The target is a RelE/ParE family toxin of a type II toxin-antitoxin system, from Trichonephila.

Target sequence: MYTIVYAKTARDIFSNLCGRQKDHLELTKEKLVEDPYRHSKPLKGKDHKGVRSARFGRHRILLRVDQEMSQVTIVGGDDRGRVYLH

Starting binder, a nanobody: QVKLEESGGGLVQAGRSLRLSCAASEHLSGFSALGWFRQAPGKERESVAVIQVIDGSTSYADSVKGRFTISRDNAKKTLYLQMNSLKPEDTAVYYCAASRAGYRISKSWGQGTQVTVSS

Computed backbone of the complex, before any changes:
């Protein structure tokens, strides 16, 4: 069971979601709490080593997993088919 | 750059207790998670206990659950591990670790303190 935290630079990335989109985000986060590896996929590319993505609707959560500390860190998101890391 | 220094290890008879301390050079509130890990000879390092800074929730390895307790004193910048009912299987070098949640996860480790439990 994992704890979800936001990287400082990603803290507000989903602040503009509507109610239904927020509900989808929270359901996806519940799945990540249970098993982040089952509910995300590795993001390809040299500059994205260790970054995984999980979908909710047309959006993506970009995350890292620290299994040793039981943490999922949200590091970015995709709000228009583009990936924002930072 | 953060310095973590473990203390409190030693030789102890099975069934007795020890308390480990980990002094940090920075406020503990600046980290996202703090934990104790251990490594026995010839084995991989394993997680023993972790505390999540944001909400104070704790997790334990199954082998120590009910016997070990992680805690902290923010004013003293110190993380603790209370180890009760020690068993020979608990013999290991114990490490304190602290991580920061960022774009890249940053983890810092102490030098370790030896705990040896005799029958």
């Amino acid at each position: 069971m994992y704890t979800i935290v936001y990287a400082k630079t990603a803290r507000d990335i989903f602040s503009n979601l509507c109610g239904r989109q927020k509900d989808h985000l929270e359901l996806t986060k519940e799945k990540l709490v249970e098993d982040p590896y089952r509910h995300s996929k590795p993001l390809k590319g040299k500059d994205h080593k260790g970054v995984r993505s999980a979908r909710f609707g047309r959006h993506r959560i970009l995350l890292r997993v620290d299994q040793e500390m039981s943490q999922v860190t949200i590091v970015g998101g995709d709000d228009r088919g583009r990936v924002y890391l930072h | 750059q953060v310095k973590l220094e473990e203390s409190g290890g030693g030789l102890v008879q099975a069934g007795r207790s020890l308390r480990l301390s980990c002094a940090a050079s920075e406020h503990l509130s600046g980290f996202s998670a703090l934990g104790w890990f251990r490594q026995a000879p010839g084995k991989e390092r394993e997680s023993v206990a972790v505390i999540q800074v944001i909400d104070g929730s704790t997790s334990y390895a199954d082998s120590v659950k009910g016997r070990f307790t992680i805690s902290r004193d923010n004013a003293k910048k110190t993380l603790y591990l209370q180890m009760n009912s020690l068993k020979p299987e608990d013999t290991a070098v114990y490490y304190c670790a602290a991580s920061r949640a960022g774009y890249r996860i940053s983890k810092s480790w102490g030098q370790g303190t030896q705990v040896t439990v005799s029958s």

The structures below, and every effect on binding, came from computation; none was tested at the bench.

### Trial 1: histidine in place of Tyr103

Residues are numbered sequentially along each chain. The parent here was the starting nanobody. Its Tyr103, in CDR3, used its side chain to hydrogen-bond to the backbone of the target's Asp47 and lay against the target's Leu85, while its backbone hydrogen-bonded to the target's Arg64. The replacement put histidine there.

Predicted affinity decreased sharply, and the parent was kept. The model could no longer place the binder with confidence, so there are no new contacts to read. Histidine is also aromatic, but it is smaller and lacks tyrosine's hydroxyl, which may be why it could not stand in.

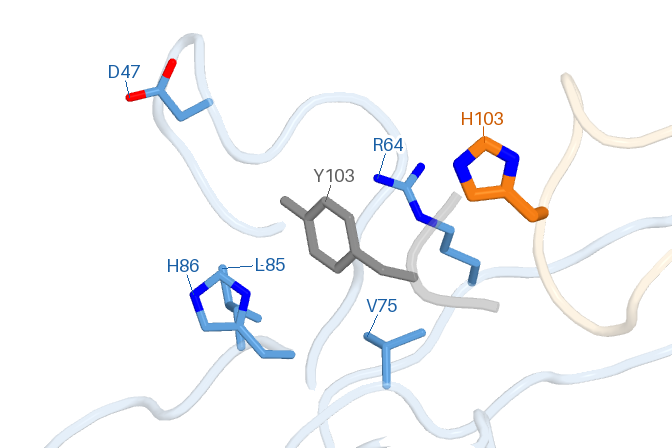
Histidine in place of Tyr103, laid onto the parent's pose, near the target's Asp47, Arg64 and Leu85; the old side chain is gray, the new one orange and the target's residues blue. Throughout, dashed lines are the polar contacts of just the one model drawn; some don't hold up in repeat predictions, and the text doesn't count them.

### Trial 2: tyrosine in place of Ile54

Ile54, in CDR2, was only in light contact with the target's Thr3 and Val5, both strand residues. The replacement was tyrosine, a larger side chain with a polar tip.

The modelled interaction became much weaker, and the parent stayed as it was. No reliable placement came out of the model. The likeliest reason is size: tyrosine may have needed more room than this lightly touched spot offered.

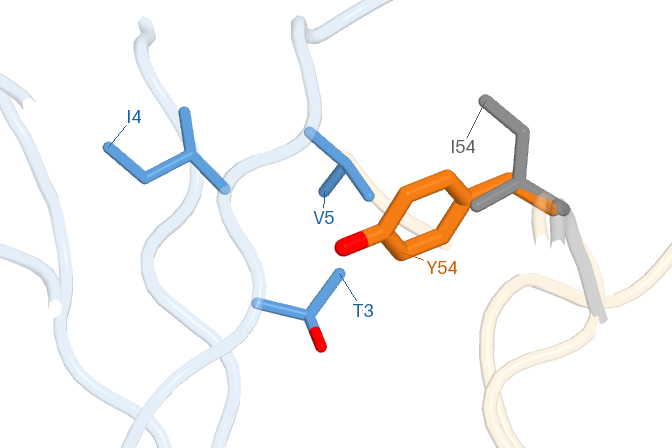
Tyrosine in place of Ile54, laid onto the parent's pose, near the target's Thr3, Ile4 and Val5.

### Trial 3: threonine in place of Tyr103

This trial returned to Tyr103, with its contacts to the target's Asp47, Arg64 and Leu85. Threonine keeps a hydroxyl but has no aromatic ring and is much shorter.

Again there was a large drop in predicted affinity, and the replacement was not carried forward. The binding pose was too uncertain to interpret. Threonine probably could not fill the space of the ring, so a hydroxyl alone seems not to be enough here.

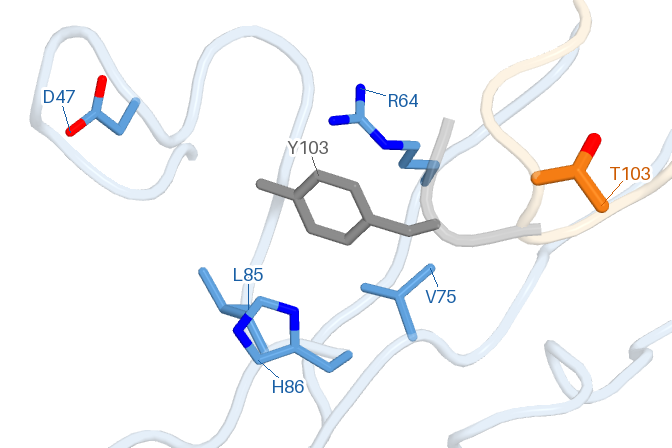
Threonine in place of Tyr103, laid onto the parent's pose, near the target's Asp47, Arg64 and Leu85.

### Trial 4: threonine in place of Ser32

Ser32, in CDR1, hydrogen-bonded to the target's Gln71 twice over, through its backbone and through its side chain. Threonine adds one methyl group and keeps the hydroxyl.

Predicted affinity was essentially unchanged, so the parent was retained. Both hydrogen bonds to Gln71 were still there in the model. That fits the chemistry, since the polar group was preserved and the added bulk was small.

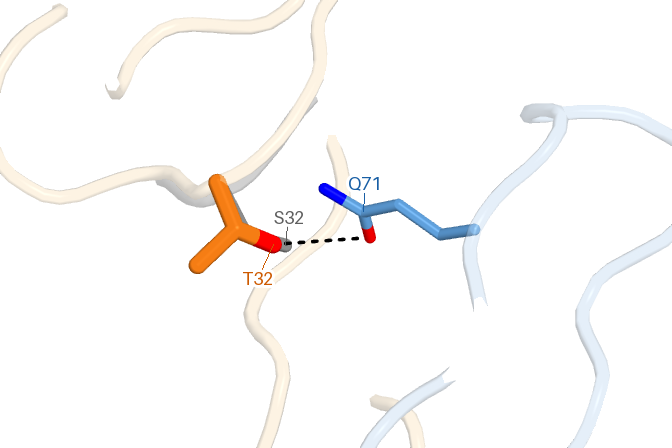
Threonine in place of Ser32, near the target's Gln71.

### Trial 5: methionine in place of Gly102

Gly102, in CDR3, had no side chain to offer and only grazed the target's Ala7, Thr73 and Val75. Methionine put a long, flexible, hydrophobic chain at this position.

The modelled interaction weakened greatly, and the parent remained in place. The model gave no trustworthy pose. The added bulk probably did not fit where glycine had lain so close to the target.

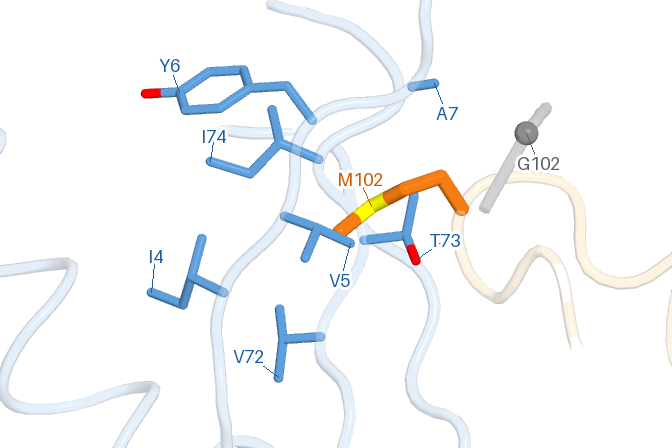
Methionine in place of Gly102, laid onto the parent's pose, near the target's Ala7, Thr73 and Val75.

### Trial 6: glutamate in place of Ser106

Ser106, in CDR3, had no lasting contact with the target. Glutamate brought a longer side chain and a negative charge.

Predicted affinity increased, and this design became the new parent. Glu106 made no steady contact either, so the contacts do not explain the gain. One possibility is a longer-range attraction, since the target carries many lysines and arginines.

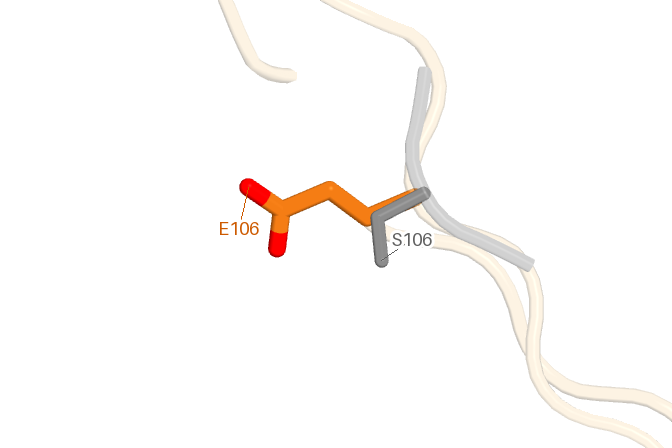
Glutamate in place of Ser106, with no target residue close enough to be drawn.

### Trial 7: threonine in place of Ile54, isoleucine in place of Lys107

Two replacements were made together. Ile54 lightly touched the target's Thr3 and Val5. Lys107, in CDR3, formed salt bridges with the target's Asp66 and Glu68 and lay along Met69. Threonine made the first position more polar; isoleucine took the charge from the second.

The result was a large decrease in predicted affinity, and neither replacement was kept. The pose was not dependable. Losing a positive charge opposite two acidic residues is a plausible cause, but the trial cannot separate it from the change at position 54.

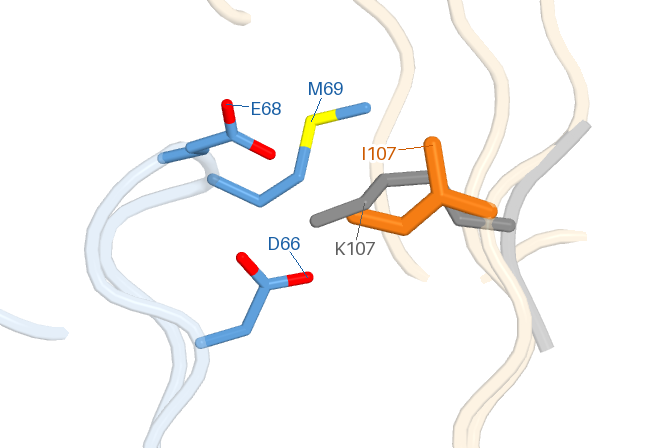
Isoleucine in place of Lys107, laid onto the parent's pose, near the target's Asp66, Glu68 and Met69.

### Trial 8: phenylalanine in place of Lys107

Here Lys107, with its salt bridges to the target's Asp66 and Glu68, was replaced alone. Phenylalanine offers a flat hydrophobic ring and no polar group.

The modelled interaction was far weaker, and the parent was unchanged. Once more the model did not settle on a credible arrangement. Phenylalanine could lie against Met69 in principle, but it has nothing polar to offer the neighboring acids, which probably counted against it.

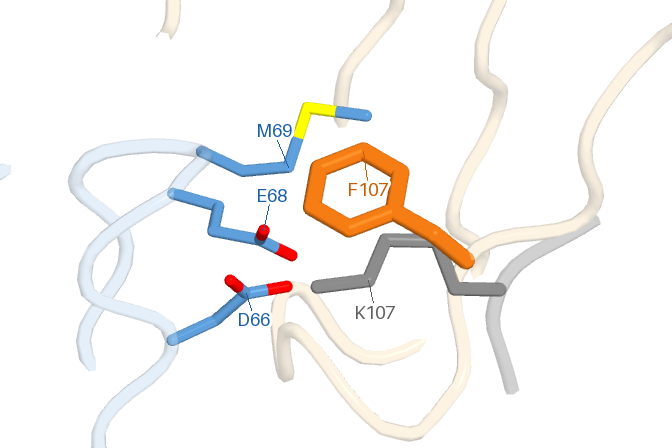
Phenylalanine in place of Lys107, laid onto the parent's pose, near the target's Asp66, Glu68 and Met69.

### Trial 9: phenylalanine in place of Gly102, isoleucine in place of Tyr103

Two neighbors in CDR3 changed at once. Gly102 grazed the target's Ala7, Thr73 and Val75. In this parent, Tyr103 lay against Val75 and Leu85, and its backbone hydrogen-bonded to Arg64.

Predicted affinity fell steeply, and both replacements were dropped. The modelled pose could not be relied on. Bulk at 102 and the loss of the tyrosine ring at 103 are each reasonable suspects, but the pair cannot be untangled.

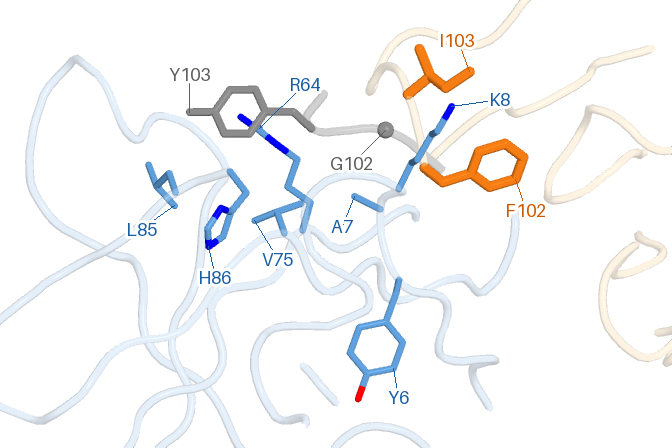
Phenylalanine in place of Gly102 and isoleucine in place of Tyr103, laid onto the parent's pose, near the target's Ala7, Arg64, Val75 and Leu85.

### Trial 10: glycine in place of Arg104, lysine in place of Glu106

Arg104, in CDR3, sat close to the target's Arg64, positive charge near positive charge. Glu106 had no steady contact. Glycine removed the first charge, and lysine reversed the second.

Predicted affinity decreased, and the parent was kept. Gly104 only skimmed Arg64, Lys106 still touched nothing steadily, and Tyr103 gained contact with the target's Val51. The contacts do not account for the loss. Putting a positive charge at 106, facing a target rich in positive charge, may have outweighed any relief at 104.

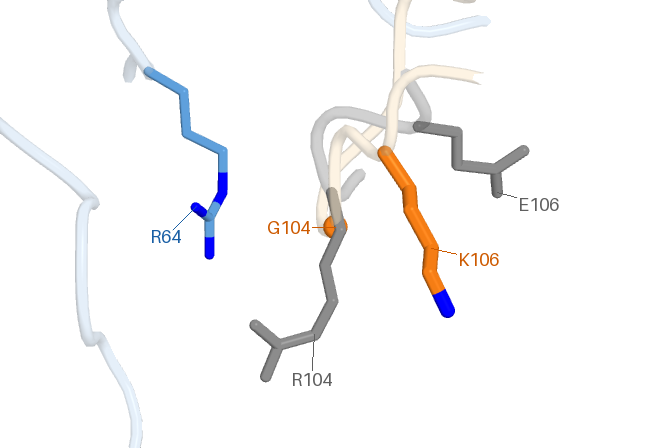
Glycine in place of Arg104 and lysine in place of Glu106, near the target's Arg64.

### Trial 11: arginine in place of Ser99, glutamate in place of Arg104

Ser99, in CDR3, lay against the target's Met69. Arg104 was still near the like-charged Arg64. Arginine gave position 99 length and a positive charge, while glutamate reversed the charge at 104.

The modelled interaction became stronger, and both replacements passed into the new parent. Arg99 formed a salt bridge with Asp66, hydrogen-bonded to Gln71 and Thr73, and kept its contact with Met69. Glu104 came only lightly near Arg64. Elsewhere, the side chain of the binder's Ser47 hydrogen-bonded to the backbone of Glu68, and Tyr103 lay against Val51 and Arg64. Better-matched charges probably helped, though the share of each replacement is unknown.

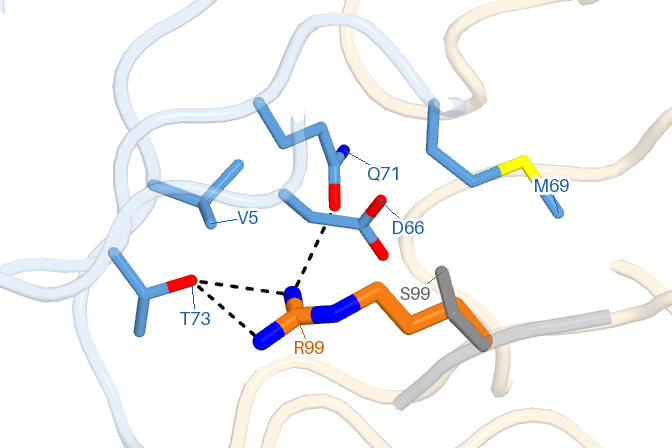
Arginine in place of Ser99, near the target's Asp66, Met69, Gln71 and Thr73.

### Trial 12: glycine in place of Ser32, alanine in place of Gly102

Ser32 held the target's Gln71 through both backbone and side chain, and Gly102 lightly met Ala7, Thr73 and Val75. Glycine removed the side chain at 32; alanine added a single methyl group at 102.

A large loss of predicted affinity followed, and the parent stood. The model offered no firm pose. Glycine cannot make the side-chain hydrogen bond to Gln71, and even a methyl may crowd position 102, but the trial does not say which mattered more.

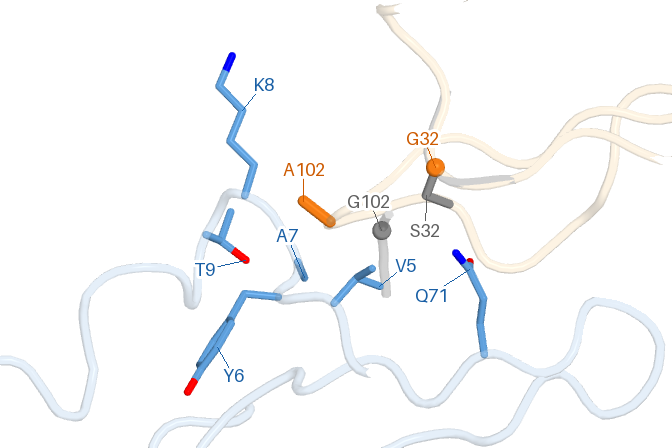
Glycine in place of Ser32 and alanine in place of Gly102, laid onto the parent's pose, near the target's Ala7 and Gln71.

### Trial 13: leucine in place of Gly35

Gly35, in CDR1, just reached the target's Met69. Leucine introduced a branched hydrophobic side chain.

Predicted affinity was much reduced, and the replacement was not adopted. The binder's position in the model was left unclear. Although leucine and methionine are both hydrophobic, there was probably too little space for the extra bulk.

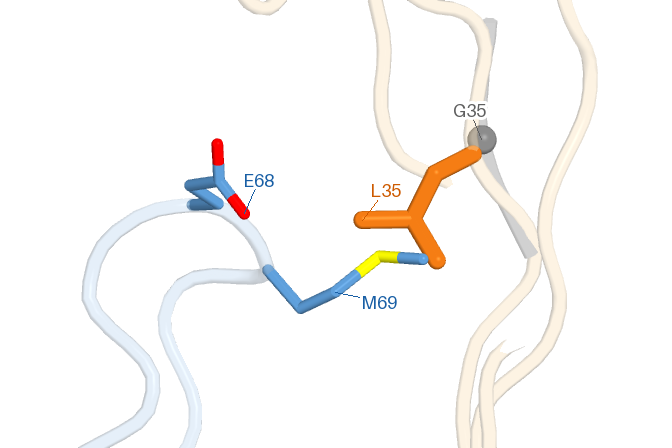
Leucine in place of Gly35, laid onto the parent's pose, near the target's Glu68 and Met69.

### Trial 14: tyrosine in place of Arg99, serine in place of Gly102

Arg99 now formed a salt bridge with the target's Asp66 and hydrogen bonds with Gln71 and Thr73. Gly102 remained in slight contact with Ala7, Thr73 and Val75. Tyrosine exchanged the charge at 99 for an aromatic ring, and serine added a small polar side chain at 102.

The modelled interaction weakened severely, and the parent was left alone. No pose could be read with confidence. Tyrosine cannot form the salt bridge to Asp66, which may have contributed, but the change at 102 came with it.

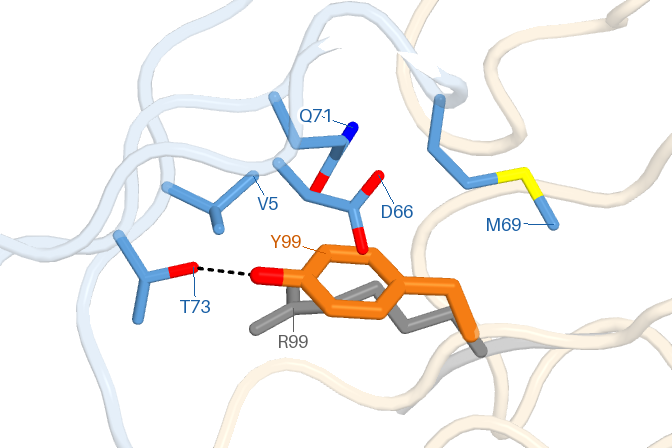
Tyrosine in place of Arg99, near the target's Asp66, Met69, Gln71 and Thr73.

### Trial 15: methionine in place of Val50

Val50, in CDR2, lay against the target's Met69. Methionine is also hydrophobic, but longer and more flexible.

Predicted affinity went down, and valine was retained. Met50 still lay against Met69, but the hydrogen bond from Ser47 to the backbone of Glu68 was gone. The longer side chain may have disturbed the fit around it.

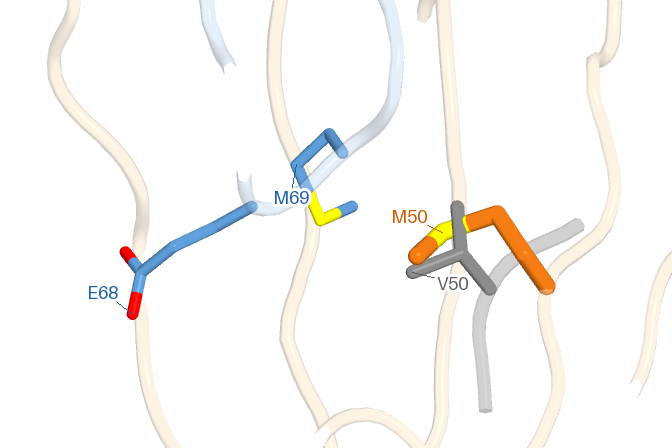
Methionine in place of Val50, near the target's Glu68 and Met69.

### Trial 16: valine in place of Ser32

Ser32 was replaced alone, with its two hydrogen bonds to the target's Gln71 at stake. Valine is close to threonine in shape but has no hydroxyl.

The modelled interaction grew weaker, and the parent was kept. Val32 retained the backbone hydrogen bond and lay against Val5 and Gln71, but the side-chain hydrogen bond was lost. This happened even though Ala101 gained a backbone hydrogen bond with Lys8 and Glu104 a salt bridge with Arg64. The missing hydroxyl is the likely cause, since threonine, which has one, had held level.

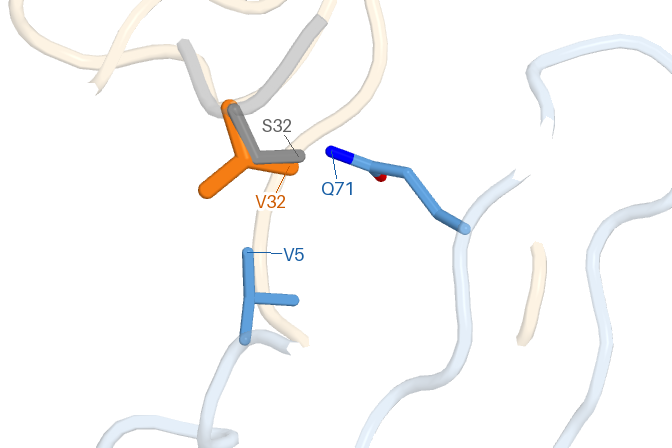
Valine in place of Ser32, near the target's Val5 and Gln71.

### Trial 17: tyrosine in place of Lys107

Lys107 still formed salt bridges with the target's Asp66 and Glu68 and lay along Glu68 and Met69. Tyrosine gives up the positive charge for an aromatic ring with a hydroxyl.

Predicted affinity increased, and tyrosine was carried forward. Tyr107 hydrogen-bonded to Asp66 and lay against Asp66 and Met69. Glu104 now paired with Arg64, and Ala101 gained a backbone hydrogen bond with Lys8, while the binder's Arg45 lost its salt bridge with Glu68. Tyrosine probably suited the spot because it combines a ring for Met69 with a polar group for Asp66.

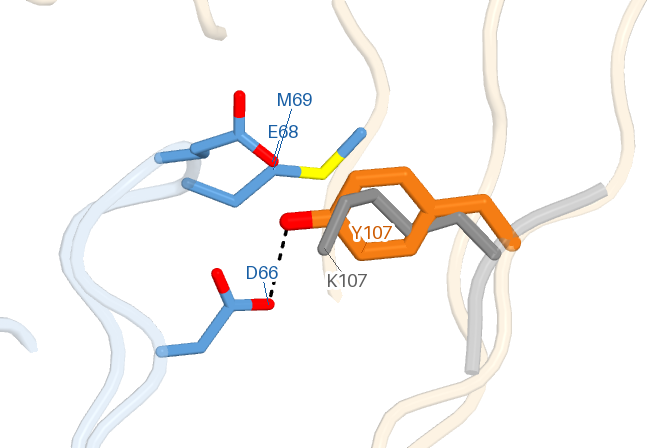
Tyrosine in place of Lys107, near the target's Asp66, Glu68 and Met69.

### The overall best

The design from trial 17 was the best overall. It differs from the start by arginine at 99, glutamate at 104, glutamate at 106 and tyrosine at 107. Its predicted affinity was far higher than that of the starting nanobody, though the model was only moderately confident in its interface.

Final binder: QVKLEESGGGLVQAGRSLRLSCAASEHLSGFSALGWFRQAPGKERESVAVIQVIDGSTSYADSVKGRFTISRDNAKKTLYLQMNSLKPEDTAVYYCAARRAGYEIEYSWGQGTQVTVSS

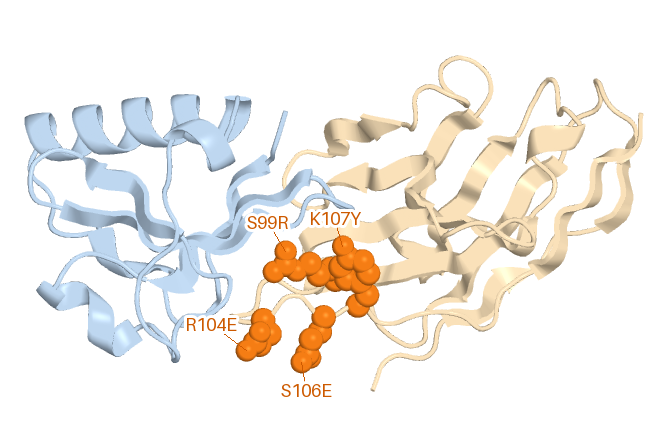
The whole final complex, with the target in pale blue, the binder in pale orange and the side chains that differ from the start as orange spheres.

### What this target wants from a binder

The predictions favor a CDR3 that matches the target's charges. Near Asp66, they favor arginine at 99 and tyrosine at 107. At 107, a side chain with both a ring and a polar group did best; lysine was workable, phenylalanine was not, and isoleucine failed alongside another change. Near Arg64, glutamate at 104 looks suitable, though it was tested only together with Arg99. Glutamate at 106 is favored over serine, for reasons the contacts do not show.

Tyr103 is best left alone: histidine and threonine each failed there, and isoleucine failed in a pair. Position 32 needs a small side chain with a hydroxyl for Gln71, so serine or threonine. Val50 should stay, as the longer methionine did worse against Met69.

Bulk is the main thing to avoid where the binder runs close to the target. Leucine at 35 and methionine at 102 were both heavily penalized. Alanine, serine and phenylalanine at 102 also failed, but always beside another change, so glycine is the safer choice rather than a proven need. Ile54 is likewise best kept: tyrosine failed there alone, while threonine was tried only in a pair.